# Side-chain swaps in a nanobody against Group-specific protein

The target is Group-specific protein: MNAIHSTTISYNETPTITQIHHFYALMTTFQANLFISKHGTLTSIKNLSTLVSFFLTVKKRDLVLFIFEGIDAKRALRTLFPS

The starting nanobody, numbered sequentially along its chain, is: QVQLVESGGGSVQAGGSLRLSCVASGDISGSFFIGWFRQAPGKEREGVAALKGPFFNKYYADSVKGRFTVSLDNAKNTVYLQMNSLKPEDTALYYCAAGGPPGGSPFRPSGDYYWGQGTQVTVSA

Structure prediction before any mutation:
Amino acid sequence: MNAIHSTTISYNETPTITQIHHFYALMTTFQANLFISKHGTLTSIKNLSTLVSFFLTVKKRDLVLFIFEGIDAKRALRTLFPS
Amino acid sequence: QVQLVESGGGSVQAGGSLRLSCVASGDISGSFFIGWFRQAPGKEREGVAALKGPFFNKYYADSVKGRFTVSLDNAKNTVYLQMNSLKPEDTALYYCAAGGPPGGSPFRPSGDYYWGQGTQVTVSA
Repeated sequence: MNAIHSTTISYNETPTITQIHHFYALMTTFQANLFISKHGTLTSIKNLSTLVSFFLTVKKRDLVLFIFEGIDAKRALRTLFPS
Repeated sequence: QVQLVESGGGSVQAGGSLRLSCVASGDISGSFFIGWFRQAPGKEREGVAALKGPFFNKYYADSVKGRFTVSLDNAKNTVYLQMNSLKPEDTALYYCAAGGPPGGSPFRPSGDYYWGQGTQVTVSA
């Protein structure tokens, strides 16, 4: 029943602290784990501070991979990164 | 409660440029969608450009990619649509819209979008 769904995003601008807080708040409403990666280094996102710290290191043109794992993985991906 | 006021429409010749503005009253920092739609006479309203999701990732309709740019000025609470290389096919009434996040665990597409009154863009050959 667990699924893995992912997306890759390129950032021209670092998300604001407010945006990161909203992302994380919504993320915690899903039964899913979040992993993010840039430059091949995978980070498990278990709290807000880890997510904030990750984005402080993102540079222009970095490709950021978001991986959702769990029963809500697809729904989480579609909500957080709507098409 | 959010109110949206568009401005910047007008008439231009093909190849020209216009910049539309949408000033929001109220807090749009919690919005998961803010963007631009357009409707030409006799046609269905279509999405043009948007900032979507909690990170406001940019999305564009295929017909406007490379010509239009959507952006947000947080300090002025204003969303812009820069329209370059305008074509007669871009003639339409342009609307600004904004919506909050979906509900908690279950997806709830926002039916509570706020809409502006629209601003007319006319592109002559």

All structures and binding outcomes here come from computation, not measurement.

## Ser105→Thr

The binder's Ser105, in CDR3, grazes target Arg75. Does an extra methyl group matter here?

Result: Predicted binding is essentially unchanged, and the starting design remains the incumbent. The mutant has no reliable pose, but a conservative swap at a marginal contact plausibly changes little.

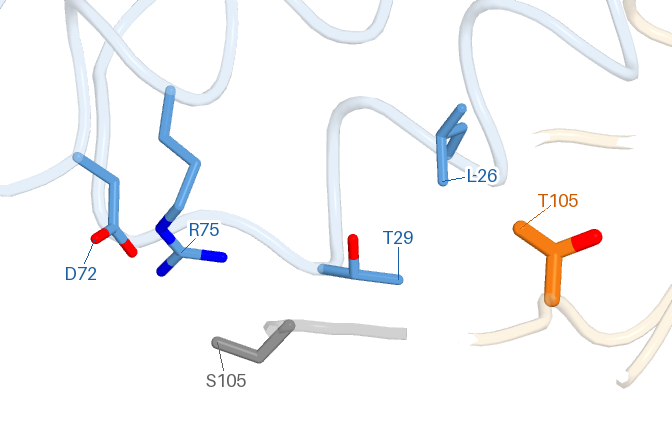
Ser105→Thr laid onto the earlier pose near target Leu26, Thr29, Asp72 and Arg75, with the old side chain gray, the new one orange and target residues blue. Each close-up shows one of several predicted models, with close polar atoms joined by dashes; the discussion ignores those that don't recur across predictions.

## Phe55→Asn

In CDR2, the binder's Phe55 nestles among target Tyr11, Pro15, Gln19, Ile20, Phe23, Phe55, Phe66 and Phe81. Can a small amide take its place?

Result: The mutant ranks lower. Its placement is uncertain, but asparagine is probably too small and polar for this largely aromatic pocket.

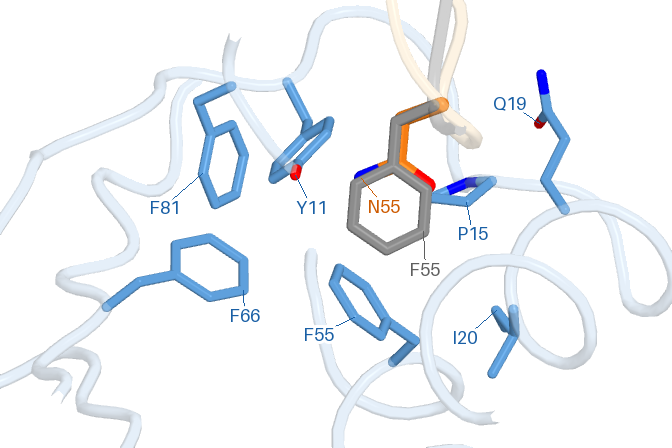
Phe55→Asn overlaid on the earlier pose, with target Tyr11, Pro15, Phe55, Phe66 and Phe81.

## Pro54→Asn

Next door, the binder's Pro54 rests against target His22, Phe23 and Leu80. How does asparagine fare here?

Result: Predicted binding is reduced, and no clear pose emerges. Proline likely supplies both a compact nonpolar surface and a stiff backbone, and asparagine offers neither.

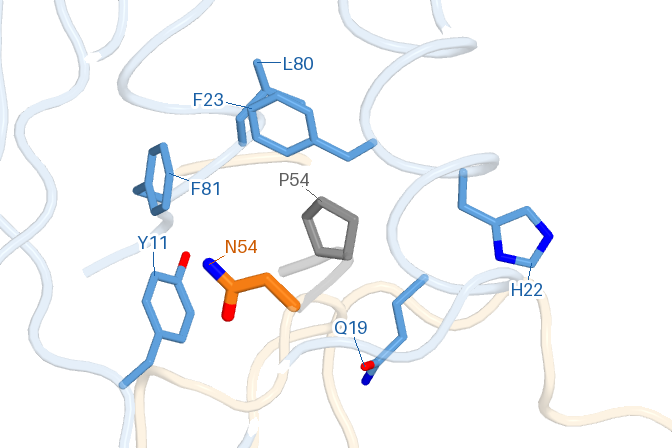
Pro54→Asn overlaid on the earlier pose, with target His22, Phe23 and Leu80.

## Gly53→Pro/Asn57→Arg

Both CDR2 residues make glancing contacts, Gly53 with target Leu80 and Pro82, and Asn57 with target Ile9, Tyr11 and Phe81. What do a rigid ring and a long cation do?

Result: This mutant scores below the incumbent and cannot be placed with confidence. Proline may distort the loop, or arginine may crowd it; the pair leaves that open.

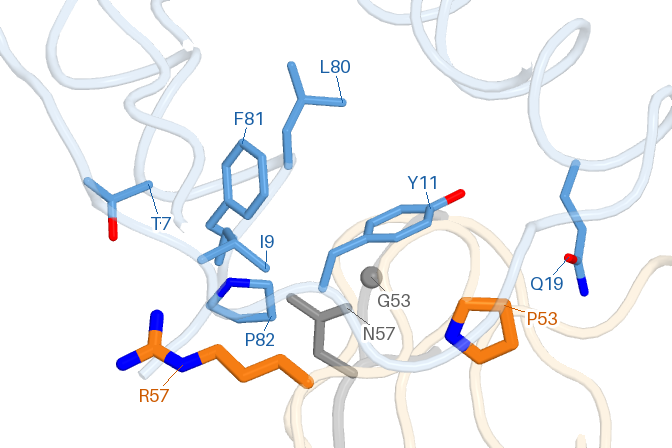
Gly53→Pro/Asn57→Arg near target Ile9, Tyr11, Leu80, Phe81 and Pro82.

## Gly30→Glu/Phe55→Glu

Gly30, in CDR1, brushes target His22, while the binder's Phe55 occupies the aromatic pocket. What if both become acidic?

Result: The mutant is less likely to bind, by the model, and its pose is unresolved. Burying a carboxylate at position 55 should be costly, in keeping with the asparagine mutant, though Glu30 may contribute.

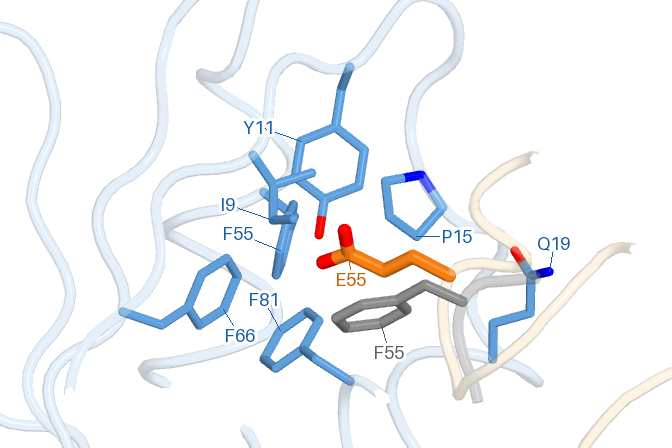
Phe55→Glu overlaid on the earlier pose, with target Tyr11, Pro15, Phe55, Phe66 and Phe81.

## Tyr59→Val

The binder's Tyr59, in CDR2, hydrogen-bonds to the backbone of target Pro82. What happens with a short, nonpolar side chain instead?

Result: Predicted binding is improved, making this mutant the incumbent. Val59 gives up the hydrogen bond and leans on target Ser83. The binder's Lys52 loses its packing and hydrogen bond with Ser83, and its Phe55 leaves target Tyr11. The smaller residue may accommodate the target's C-terminus better, although the contacts alone do not explain the gain.

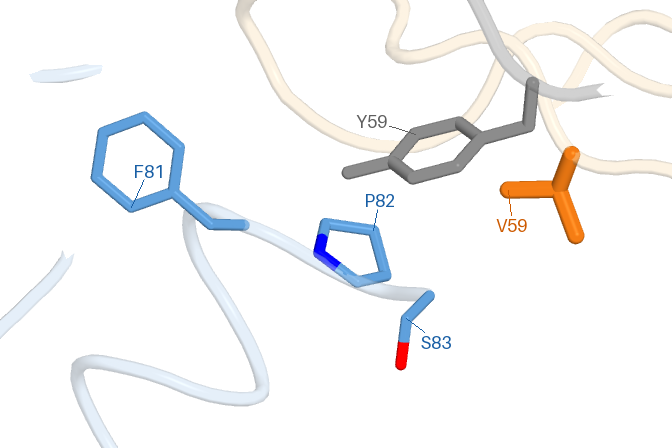
Tyr59→Val beside target Phe81, Pro82 and Ser83.

## Pro54→Leu/Gly104→Phe

The binder's Pro54 still meets target His22, Phe23 and Leu80, while Gly104, in CDR3, has no lasting contact. Do larger hydrophobic residues suit these sites?

Result: The pair is predicted to diminish binding, with no dependable pose. Leucine keeps position 54 nonpolar, so proline's shape may matter, but Phe104 could equally be responsible.

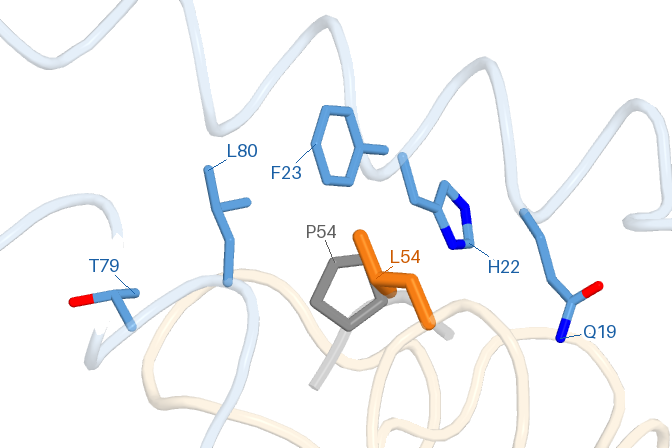
Pro54→Leu beside target His22, Phe23 and Leu80.

## Gly53→Arg

The binder's Gly53 lightly touches target Thr79 and Pro82. How does arginine do on its own here?

Result: It ranks far lower, and the model cannot settle on a pose. The loop probably runs too close to the target for a bulky side chain, or needs a backbone shape that glycine adopts most easily.

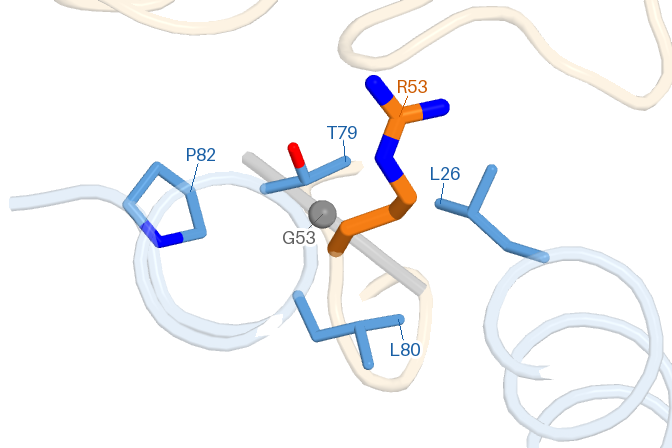
Gly53→Arg near target Leu26, Thr79, Leu80 and Pro82.

## Phe32→Arg/Lys52→Tyr/Gly53→Tyr/Pro54→Leu

Phe32, in CDR1, now skims target His22. In CDR2, Lys52 lies against target Pro82, Gly53 grazes Thr79 and Pro82, and Pro54 meets His22, Phe23 and Leu80. What comes of replacing them together?

Result: Predicted binding is sharply reduced, and the pose is uncertain. No swap can be singled out, though changes at 53 and 54 also featured in earlier losses.

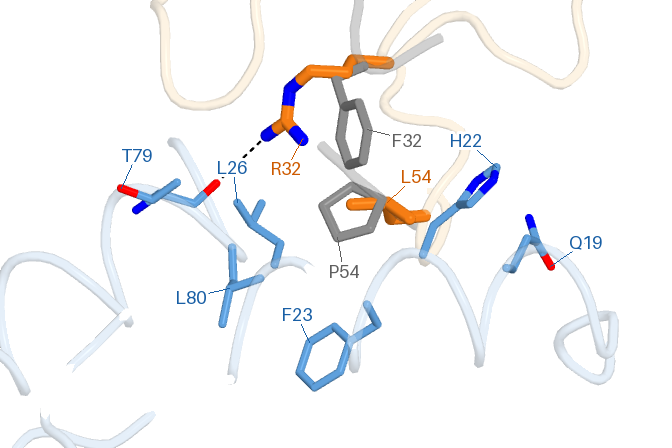
Pro54→Leu and Phe32→Arg near target His22, Phe23, Leu26 and Leu80.

## Ser31→Leu/Phe32→Tyr

In CDR1, Ser31 makes no consistent contact, and Phe32 only skims target His22. What do a leucine and an added hydroxyl change?

Result: The mutant scores above the incumbent and replaces it. Tyr32 packs against target Leu26 and Thr79 and hydrogen-bonds to the Thr79 backbone, while Leu31 stays off the target. Tyrosine is the likelier contributor, since it can combine ring packing with a polar anchor, but neither swap is tested alone.

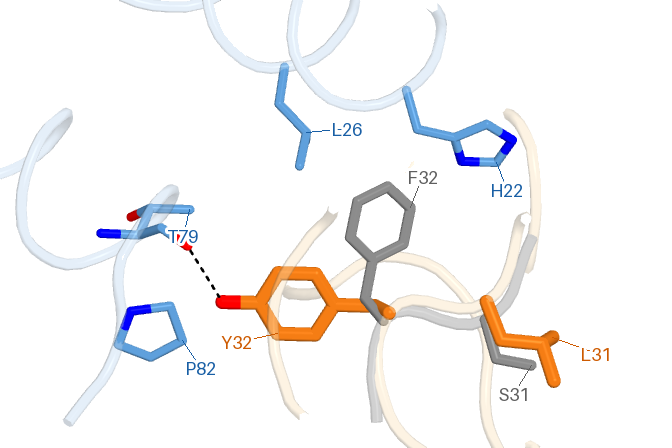
Ser31→Leu/Phe32→Tyr near target His22, Leu26, Thr79 and Pro82.

## Gly100→Arg

The binder's Gly100, in CDR3, has no stable contact with the target. Does its identity matter?

Result: By the model, the mutant is much less likely to bind. Arg100 makes no steady contact either, yet the binder's Tyr32 loses its hydrogen bond to target Thr79. Its Asn57 also loses packing against target Phe81 and a hydrogen bond to the Pro82 backbone. The effect looks indirect, perhaps a reshaped CDR3 displacing the other loops.

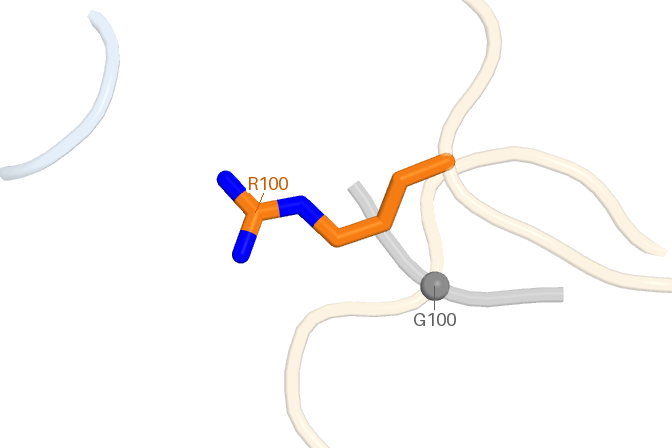
Gly100→Arg, with no target residue close enough to draw.

## Asp27→Ser/Gly30→Asp/Asn57→Gln/Val59→Ile

In CDR1, Asp27 stays clear of the target, while Gly30's backbone hydrogen-bonds to target His22. In CDR2, Asn57 packs against target Phe81 and Pro82 and bonds to the latter's backbone, and Val59 touches Ser83. How do these mostly modest swaps add up?

Result: The mutant ranks much lower and lacks a trustworthy pose. Glutamine's extra length could misplace the amide, or aspartate could alter the backbone at 30, but the causes cannot be separated.

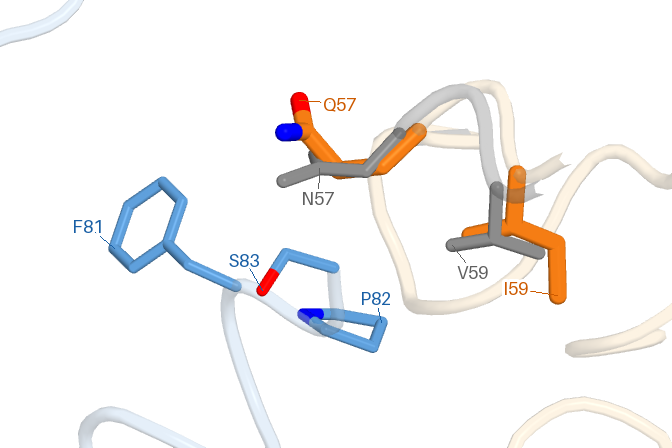
Asn57→Gln and Val59→Ile beside target Phe81, Pro82 and Ser83.

## Phe33→Gly/Lys52→Thr/Arg108→Asp/Asp112→Tyr

Of these binder residues, only Lys52 holds a contact, with target Pro82; Phe33 is in CDR1, and the others are in CDR3. What follows from swaps mostly away from the interface?

Result: Together they are predicted to boost binding, and the mutant becomes the incumbent. Thr52 keeps the Pro82 contact with a shorter, uncharged side chain, and the rest still make no steady contact. Loop shape or overall charge may be involved, but the contacts reveal no cause.

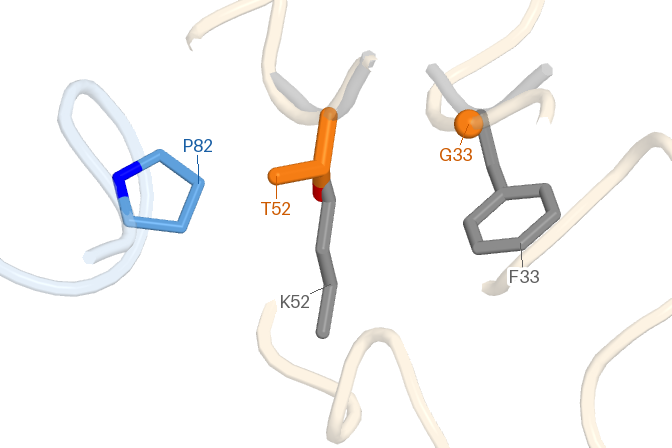
Lys52→Thr and Phe33→Gly, with target Pro82.

## Tyr32→Phe/Phe56→Leu/Gly99→Gln/Gly103→Ser

The binder's Tyr32 packs against target Leu26 and Thr79 and bonds to the Thr79 backbone. Its Phe56 brushes target Gln19, Gly103 brushes Thr79, and Gly99 has no regular partner. How does this combination compare?

Result: It scores far below the incumbent. Phe32 contacts target His22 and Leu26 without the hydrogen bond, and the other new residues form no lasting contacts. The binder's Val59 picks up target Pro82, and its Pro102 picks up Thr79. The missing hydroxyl is a plausible cause, as is losing the CDR3 glycines.

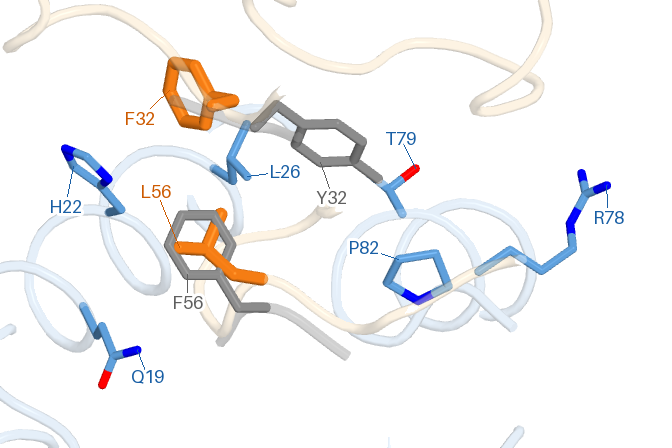
Tyr32→Phe and Phe56→Leu near target Gln19, His22, Leu26 and Thr79.

## Phe56→Arg

The binder's Phe56, in CDR2, only brushes target Gln19. What does a positive charge do at this edge?

Result: Predicted binding is reduced. Arg56 touches Gln19 just as lightly, so the contacts offer no explanation. The aromatic ring may help support the loop itself.

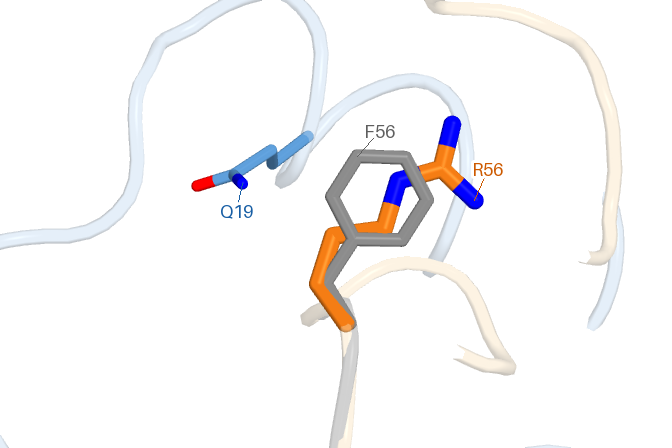
Phe56→Arg beside target Gln19.

## Tyr32→Phe/Gly53→Ala/Pro54→Ser/Asn57→Ser

The binder's Tyr32 and Asn57 bond to the backbones of target Thr79 and Pro82, respectively. Its Gly53 grazes those same residues, and Pro54 sits against target His22, Phe23, Leu26 and Leu80. Can these small side chains and a phenylalanine stand in?

Result: The mutant is far less likely to bind, by the model, and has no convincing pose. Both hydrogen-bonding residues and the Gly–Pro pair change at once, so several losses may combine.

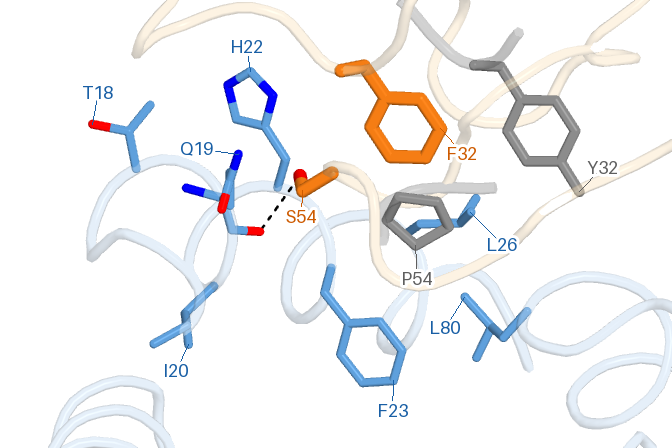
Pro54→Ser and Tyr32→Phe near target His22, Phe23, Leu26 and Leu80.

## The final design

The best design carries Ser31→Leu/Phe32→Tyr/Phe33→Gly/Lys52→Thr/Tyr59→Val/Arg108→Asp/Asp112→Tyr. It ranks far higher than the start, with a moderately confident predicted interface.

Its sequence is: QVQLVESGGGSVQAGGSLRLSCVASGDISGLYGIGWFRQAPGKEREGVAALTGPFFNKVYADSVKGRFTVSLDNAKNTVYLQMNSLKPEDTALYYCAAGGPPGGSPFDPSGYYYWGQGTQVTVSA

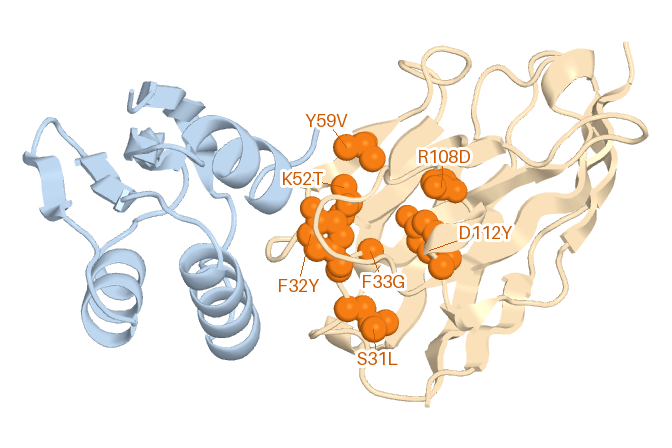
The final complex, with the target pale blue, the binder pale orange and side chains that differ from the start as orange spheres.

## What this target wants

The predictions favor a nonpolar core built on CDR2. The binder's Phe55 supplies an aromatic ring for target Pro15, Gln19, Phe23, Phe55 and Phe81. Its Pro54 sets a compact, rigid surface against target His22, Phe23, Leu26 and Leu80, with Gly53 apparently giving the loop room.

Around that core, the favored design hydrogen-bonds to the target's backbone, through Tyr32 to Thr79 and Asn57 to Pro82, though neither residue is tested alone. At the target's C-terminus, binder position 59 does better with valine than tyrosine, and threonine suffices at 52. The binder's Ser29 and Pro102 add packing against target Thr18 and Leu26, respectively.

The predictions argue against polar replacements at binder positions 54 and 55, and against arginine at 53, 56 or 100. They also favor caution with loop glycines such as Gly100, which can matter even without a steady target contact.